Nanobody design against a cullin neddylation domain protein

The target was a cullin neddylation domain-containing protein from the plant Kingdonia uniflora, and the sequence used may represent a single domain of it. The site was a mostly helical surface with an adjoining loop.

Target sequence: MDFFEFNSKFTHTRTELKTPLLLTEEERWDKKTRIFEFINQNKTSEIDAMIIKVMKNHKVLAHQQLAKCVIELSKTFQPDEETIKKRIESLIEHRYMRRDELNDRKYWYVP

Starting nanobody (VHH): DVQLQASGGGSVQAGGSLRLSCVASQNIFNFLFMGWYRQVPGSQRERVALISNGISPYAGSVEGRFTISRDNAKNSIYLQMNNLKPEDSAVYYCRAEDDRGYWGQGTQVTVSS

Backbone model:
């Protein structure tokens, strides 16, 4: 009895699962590309970049500390508090930062 | 209570240099930022240069000519001002920020043509 099995040629070029902290080369490139596109879309890109930079440098900040830094350290644009709040919420949703478990007005940088 | 002591002002001809110093009464490492502002009589105080961990923005009119720096061991920040112009004449104020904002007494800079 001949058994002919059609070898599925679906590629498995990247089938290995890695620890959650490791990204494939394609995933890192894709994330970089999405970040560049986000930054180039509008003025909110400058706010997001400053928030990320401030959080990366300080690791943990209360909301008022972060907002004050963003306002005072921005070179040419001074966003209002509502705009900063909206951008913070967006960055938390995209996992660039997270809220503290006990104080939801305190943020942690997510590397 | 944080006290900031600014010094280094004076008179200089256009094209000259001055170095401002600001000494804090406590450890400056934990401030959110420090920096320099300036004010001409009748105008609002304007940002000149700030320094935070990894970030040092400058006003466009002084970029390339002024340099802010920090010495944690001396609890001080500095403003090196090169190629001074008459438009740079103002009272310069040191600022520090943590949960509250602190201002030093000003130091006068006068640049003559």
């Amino acid at each position: 009895m001949d058994f002919f099995e059609f070898n599925s040629k679906f590629t498995h070029t990247r089938t290995e699962l890695k620890t959650p902290l490791l990204l494939t080369e394609e995933e890192r490139w894709d994330k970089k590309t999405r970040i560049f596109e986000f930054i180039n879309q509008n003025k909110t890109s400058e706010i997001d970049a400053m928030i990320i930079k401030v959080m990366k440098n300080h690791k943990v900040l209360a909301h008022q500390q972060l907002a004050k830094c963003v306002i005072e350290l921005s070179k040419t644009f001074q966003p209002d508090e509502e705009t900063i709040k909206k951008r913070i919420e967006s960055l938390i949703e995209h996992r660039y930062m997270r809220r503290d478990e006990l104080n939801d007005r305190k943020y942690w940088y997510v590397p | 209570d944080v006290q900031l002591q600014a010094s280094g002002g004076g008179s200089v001809q256009a094209g000259g240099s001055l170095r401002l110093s600001c000494v804090a009464s406590q450890n400056i490492f934990n401030f959110l930022f420090m920096g320099w502002y300036r004010q001409v009589p009748g105008s609002q105080r304007e940002r000149v240069a700030l320094i935070s961990n990894g970030i040092s923005p400058y006003a466009g009119s002084v970029e390339g000519r002024f340099t802010i720096s920090r010495d944690n061991a001396k609890n001080s920040i500095y403003l090196q001002m090169n190629n001074l112009k008459p438009e740079d004449s103002a009272v310069y104020y040191c600022r520090a920020e943590d949960d509250r904002g602190y201002w030093g007494q000003g130091t006068q800079v006068t640049v003559s043509s």

On the target, the site included the helical stretches M50 to H58 and Q65 to L73, with S74 and K75 in the loop. Numbering is sequential along each chain and follows no antibody scheme. All structures and outcomes described here were computed, and none was confirmed by measurement. Every replacement was in the binder, and each mutant was made from, and compared with, the best design so far.

1. F33L with S52R came out behind in the prediction. Binder F33, in CDR1, had rested against target E72 and L73, while S52, in CDR2, had hydrogen-bonded to target H58 and touched L73. The mutant had no reliable pose. Arginine may have been too large for the serine's place, but the two replacements were not tested separately.

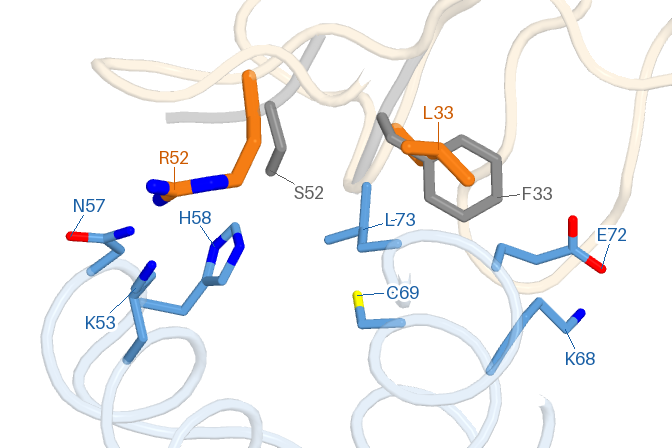
F33L and S52R on the earlier pose near target H58, E72 and L73, with old side chains gray, new ones orange and target residues blue. Each close-up shows one of several predicted models, with close polar atoms joined by dashes; only those that persist from model to model count as bonds in the text.

2. N53Q left predicted affinity about the same and was not kept. Like asparagine, glutamine at this CDR2 position lay against target N57 and made a backbone hydrogen bond with it, so the extra length apparently added nothing.

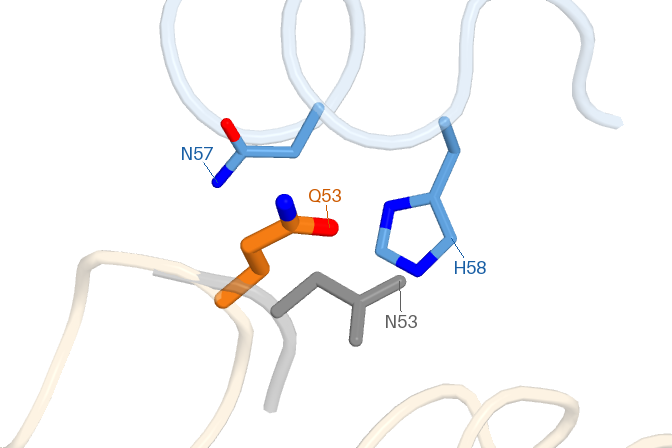
N53Q beside target N57 and H58.

3. With L32Q and G54F, the modelled interaction got weaker. Binder L32 had covered target Q65 and C69, and G54 had only grazed target N57. The model could not place the mutant with confidence. Either a polar group at the leucine's contact or a bulky ring in the CDR2 turn could have been responsible.

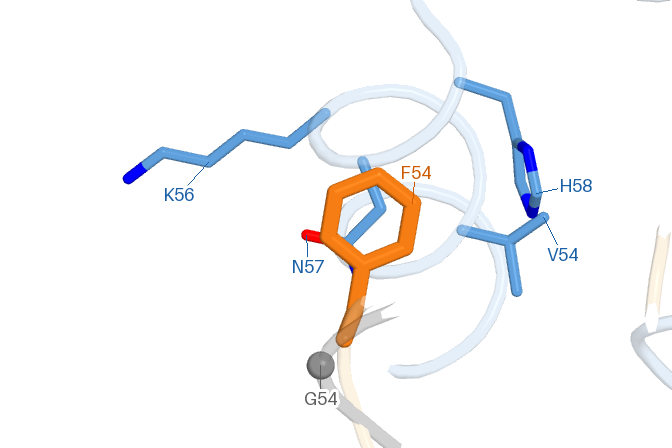
G54F on the earlier pose near target V54, N57 and H58.

4. F33Y with P57V came out about level in the prediction and was not carried forward. Binder F33 had contacted target E72 and L73, and P57 had also touched L73. The mutant sat differently, with Y33 on target F36 and V57 on target W29 and K32, so the tie said little about how these side chains suited the original site.

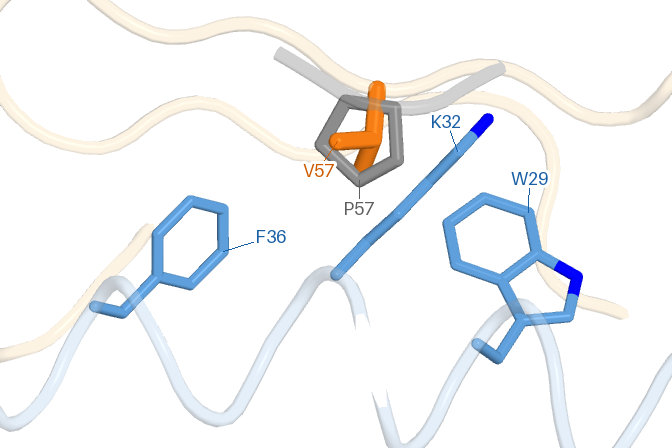
P57V near target W29, K32 and F36, with the old binder laid onto the new pose.

5. S52F with D98Y made a poorer predicted binder, with no dependable pose. Binder D98, in CDR3, had made no consistent target contact. Phenylalanine at 52 replaced a small hydrogen-bond partner of target H58 with a large ring, which made it the likelier cause, though an unproven one.

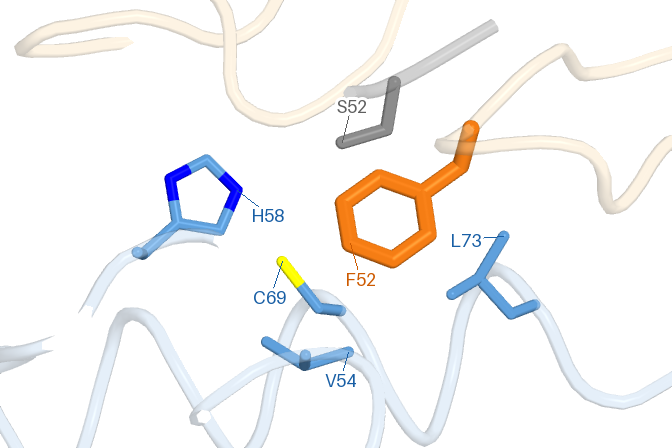
S52F among target V54, H58, C69 and L73.

6. L32P lowered predicted affinity and left the binder's placement uncertain. Proline lacks the reach that let leucine meet target Q65 and C69, and its constrained backbone may also have distorted CDR1.

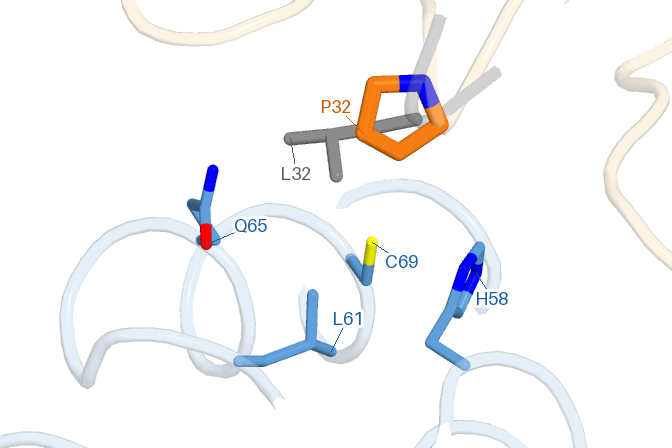
L32P on the earlier pose near target H58, L61, Q65 and C69.

7. N53G came out far ahead in the prediction and became the best design so far. Asparagine had leaned on target N57 and formed a backbone hydrogen bond with it, whereas glycine hardly reached it, so these contacts did not explain the gain. Glycine permits backbone angles that strain other residues, and it may have let CDR2 settle more comfortably against the target.

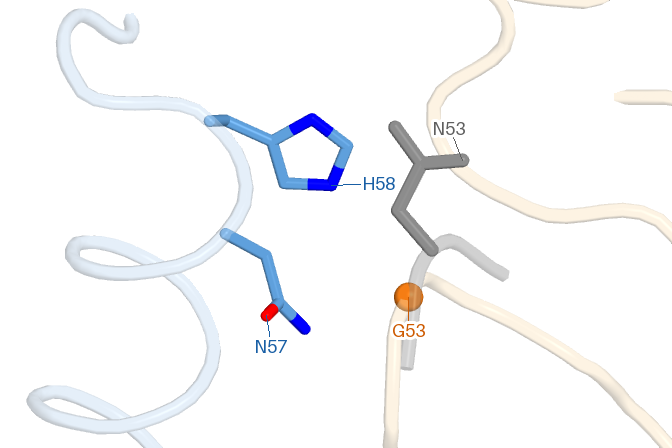
N53G beside target N57 and H58.

8. After F33Y and G53M, predicted affinity fell sharply, and no trustworthy pose emerged. Tyrosine added a hydroxyl to the ring lying on target E72, and methionine replaced the flexible glycine near target N57. Losing that glycine plausibly hurt, although the tyrosine could also have contributed.

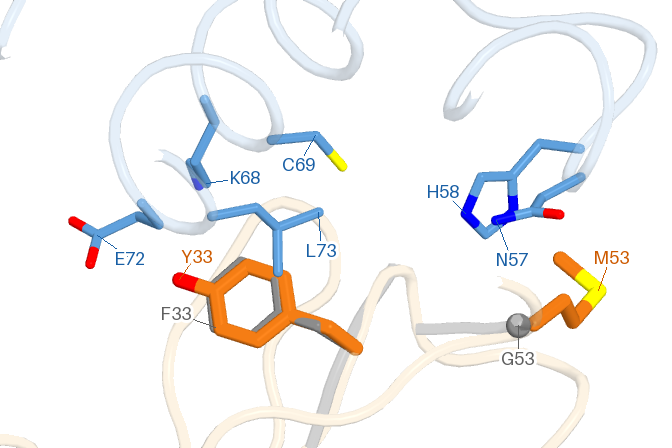
F33Y and G53M on the earlier pose near target N57, H58, K68 and E72.

9. L32F was a far poorer predicted binder. In the best design so far, binder L32 touched target Q65 and C69 and made a backbone hydrogen bond to target H58. The mutant could not be placed reliably. Since phenylalanine is also hydrophobic, size or shape probably mattered here.

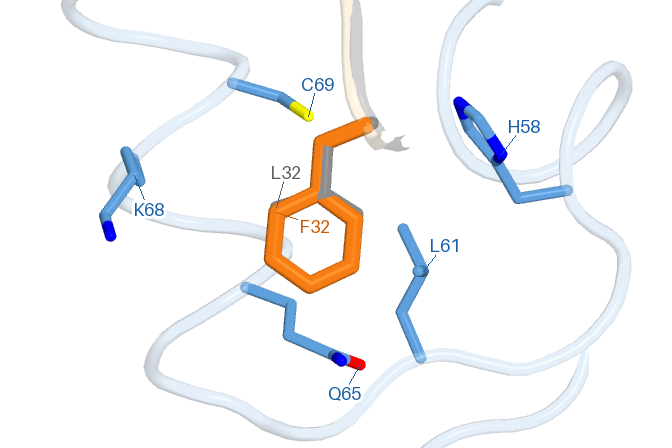
L32F on the earlier pose near target H58, Q65 and C69.

10. S56T with P57F strengthened the modelled interaction, and both were kept alongside G53. Binder position 56 had no steady contact before or after. Proline at 57 had reached only target L73, but phenylalanine extended across L73, S74 and K75, and binder R47 gained packing against target E72. The broader cover of the loop suggested that the ring drove the gain, though threonine's share was not isolated.

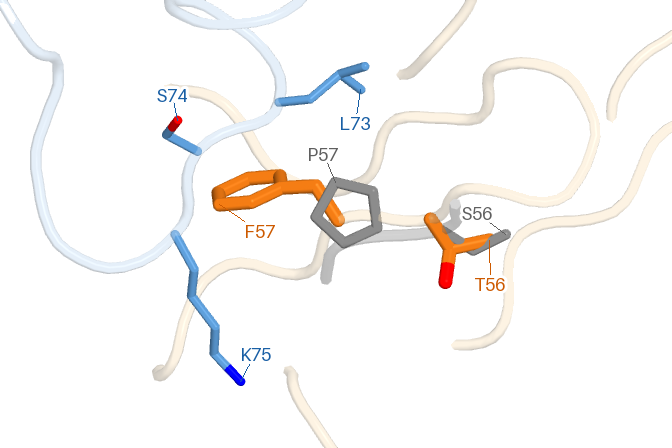
S56T and P57F beside target L73, S74 and K75.

11. F57Q fell far behind in the prediction. Glutamine hydrogen-bonded to the backbone of target S74 and still touched K75, but lost L73. Binder Y37 lost its hydrogen bond to target E72, and binder R47 lost both its packing on E72 and its bond to the S74 backbone. A new salt bridge from R47 to E72 and contact between binder F33 and target K68 did not compensate. The ring at 57 seemed to support its neighbours as well as cover a hydrophobic patch.

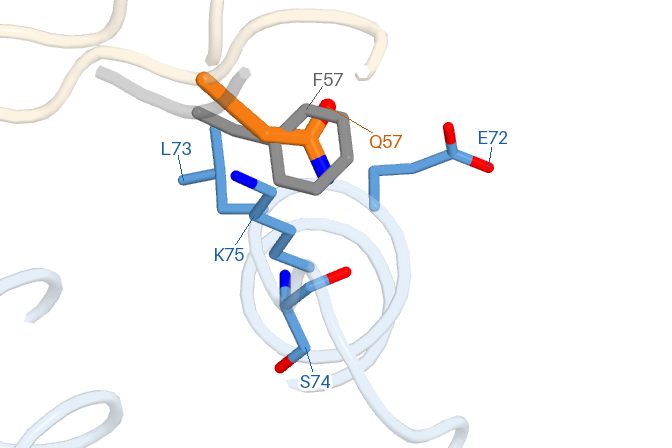
F57Q beside target E72, L73, S74 and K75.

12. R100H made no appreciable difference to predicted affinity, and arginine stayed. Both side chains at this CDR3 position merely brushed target K68, consistent with a peripheral role.

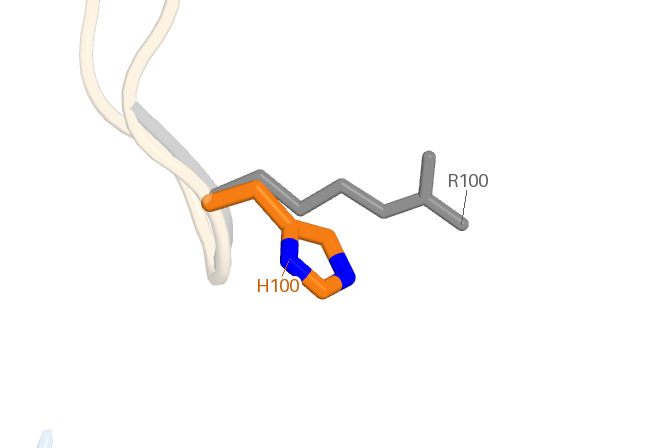
R100H, with no target residue close enough to be drawn.

13. F33Y with F57I made the modelled interaction much weaker and gave no convincing pose. Binder F33 had lain on target E72, and F57 had spanned target L73 to K75. Both aromatic contacts were altered at once, so this mutant could not show which mattered more.

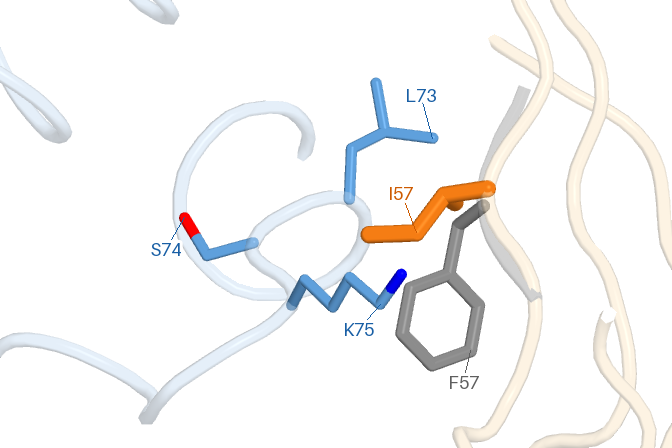
F57I on the earlier pose beside target L73, S74 and K75.

14. S52L sent predicted affinity steeply down, and the pose became uncertain. Serine had made a backbone hydrogen bond to target N57, hydrogen-bonded to H58 and touched L73. Leucine adds bulk and has no hydroxyl, so this single replacement suggested a tight space suited to a small polar residue.

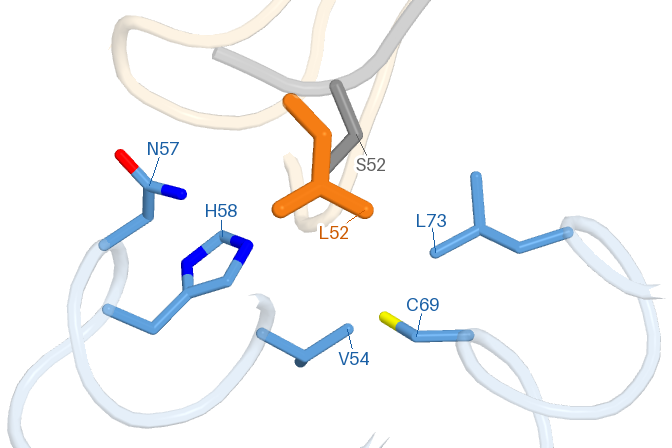
S52L among target V54, N57, H58 and L73.

15. S52T with E97N yielded a much poorer predicted binder that the model could not position confidently. Threonine kept a hydroxyl but added a methyl group where serine had met target H58. Asparagine removed the charge behind binder E97's salt bridge with target K68. Crowding, the lost charge or both could have accounted for the result.

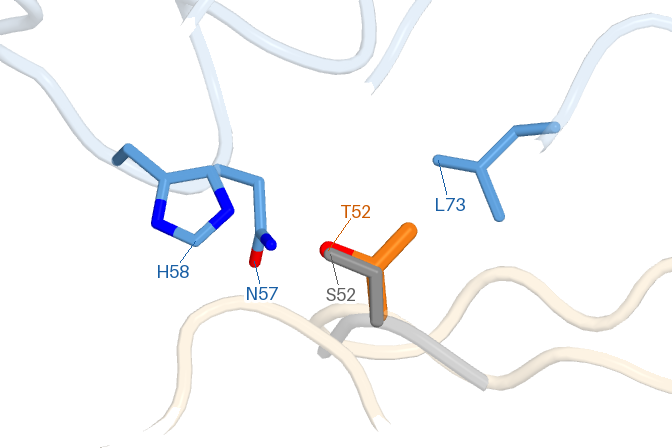
S52T on the earlier pose near target N57, H58 and L73.

16. With L50I, predicted affinity rose, and the replacement was kept. Isoleucine at this CDR2 position met target E72 and L73 just as leucine had. Nearby, binder F33 gained contact with target K68, and binder Y37 with target E72. Moving the side chain's branch point may have let these rings sit closer to the helix.

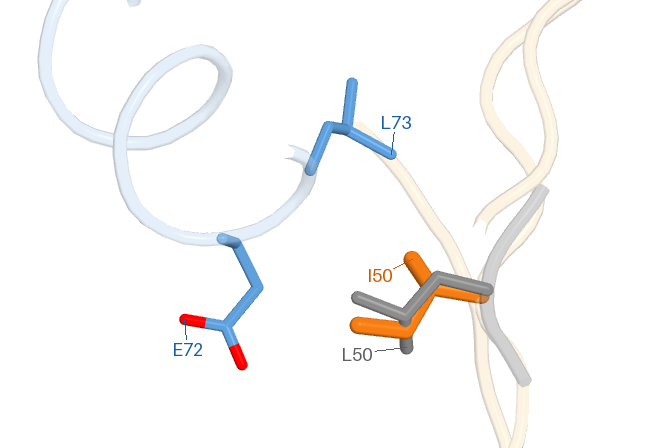
L50I against target E72 and L73.

17. F57I, this time alone, came out far behind in the prediction. Isoleucine held on to target L73 but did not reach S74 or K75, and binder Y37 lost its packing on target E72. Together with the glutamine result, this suggested that position 57 needed both hydrophobic character and the span of a ring.

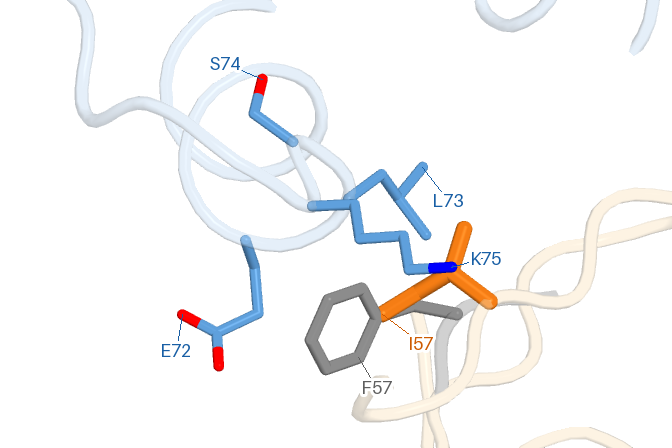
F57I beside target E72, L73, S74 and K75.

The best design overall was mutant 16, carrying L50I, N53G, S56T and P57F, all in CDR2. It was a far better predicted binder than the starting nanobody, and its interface was modelled with confidence.

Final sequence: DVQLQASGGGSVQAGGSLRLSCVASQNIFNFLFMGWYRQVPGSQRERVAIISGGITFYAGSVEGRFTISRDNAKNSIYLQMNNLKPEDSAVYYCRAEDDRGYWGQGTQVTVSS

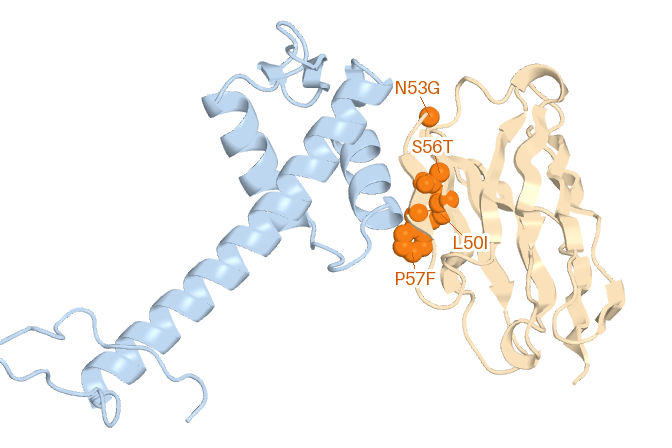
The final complex, with the target pale blue, the binder pale orange and the side chains that differ from the start as orange spheres.

The predictions favored a binder that covered target L73 with hydrophobic side chains, here I50, I55 and F57, and gave target E72 polar partners, here a hydrogen bond from Y37 and a salt bridge from R95. Binder L32 and F33 lay along the same helix, and R47 bonded to the target backbone at E72 and S74. Acidic residues completed the interface: binder E97 paired with target K68, binder E63 paired with target K75, and binder D99 hydrogen-bonded to target Q65. Several of these positions were never varied, so their roles were inferred from contacts alone.

The clearest predicted preferences in the binder were isoleucine at 50, a small serine at 52, glycine at 53, phenylalanine at 57 and leucine at 32. The predictions argued against enlarging S52, exchanging the ring at 57 for a polar or smaller aliphatic side chain, and putting proline or phenylalanine at 32. F33, G54 and E97 were replaced only in double mutants, so the case for retaining them was less firm.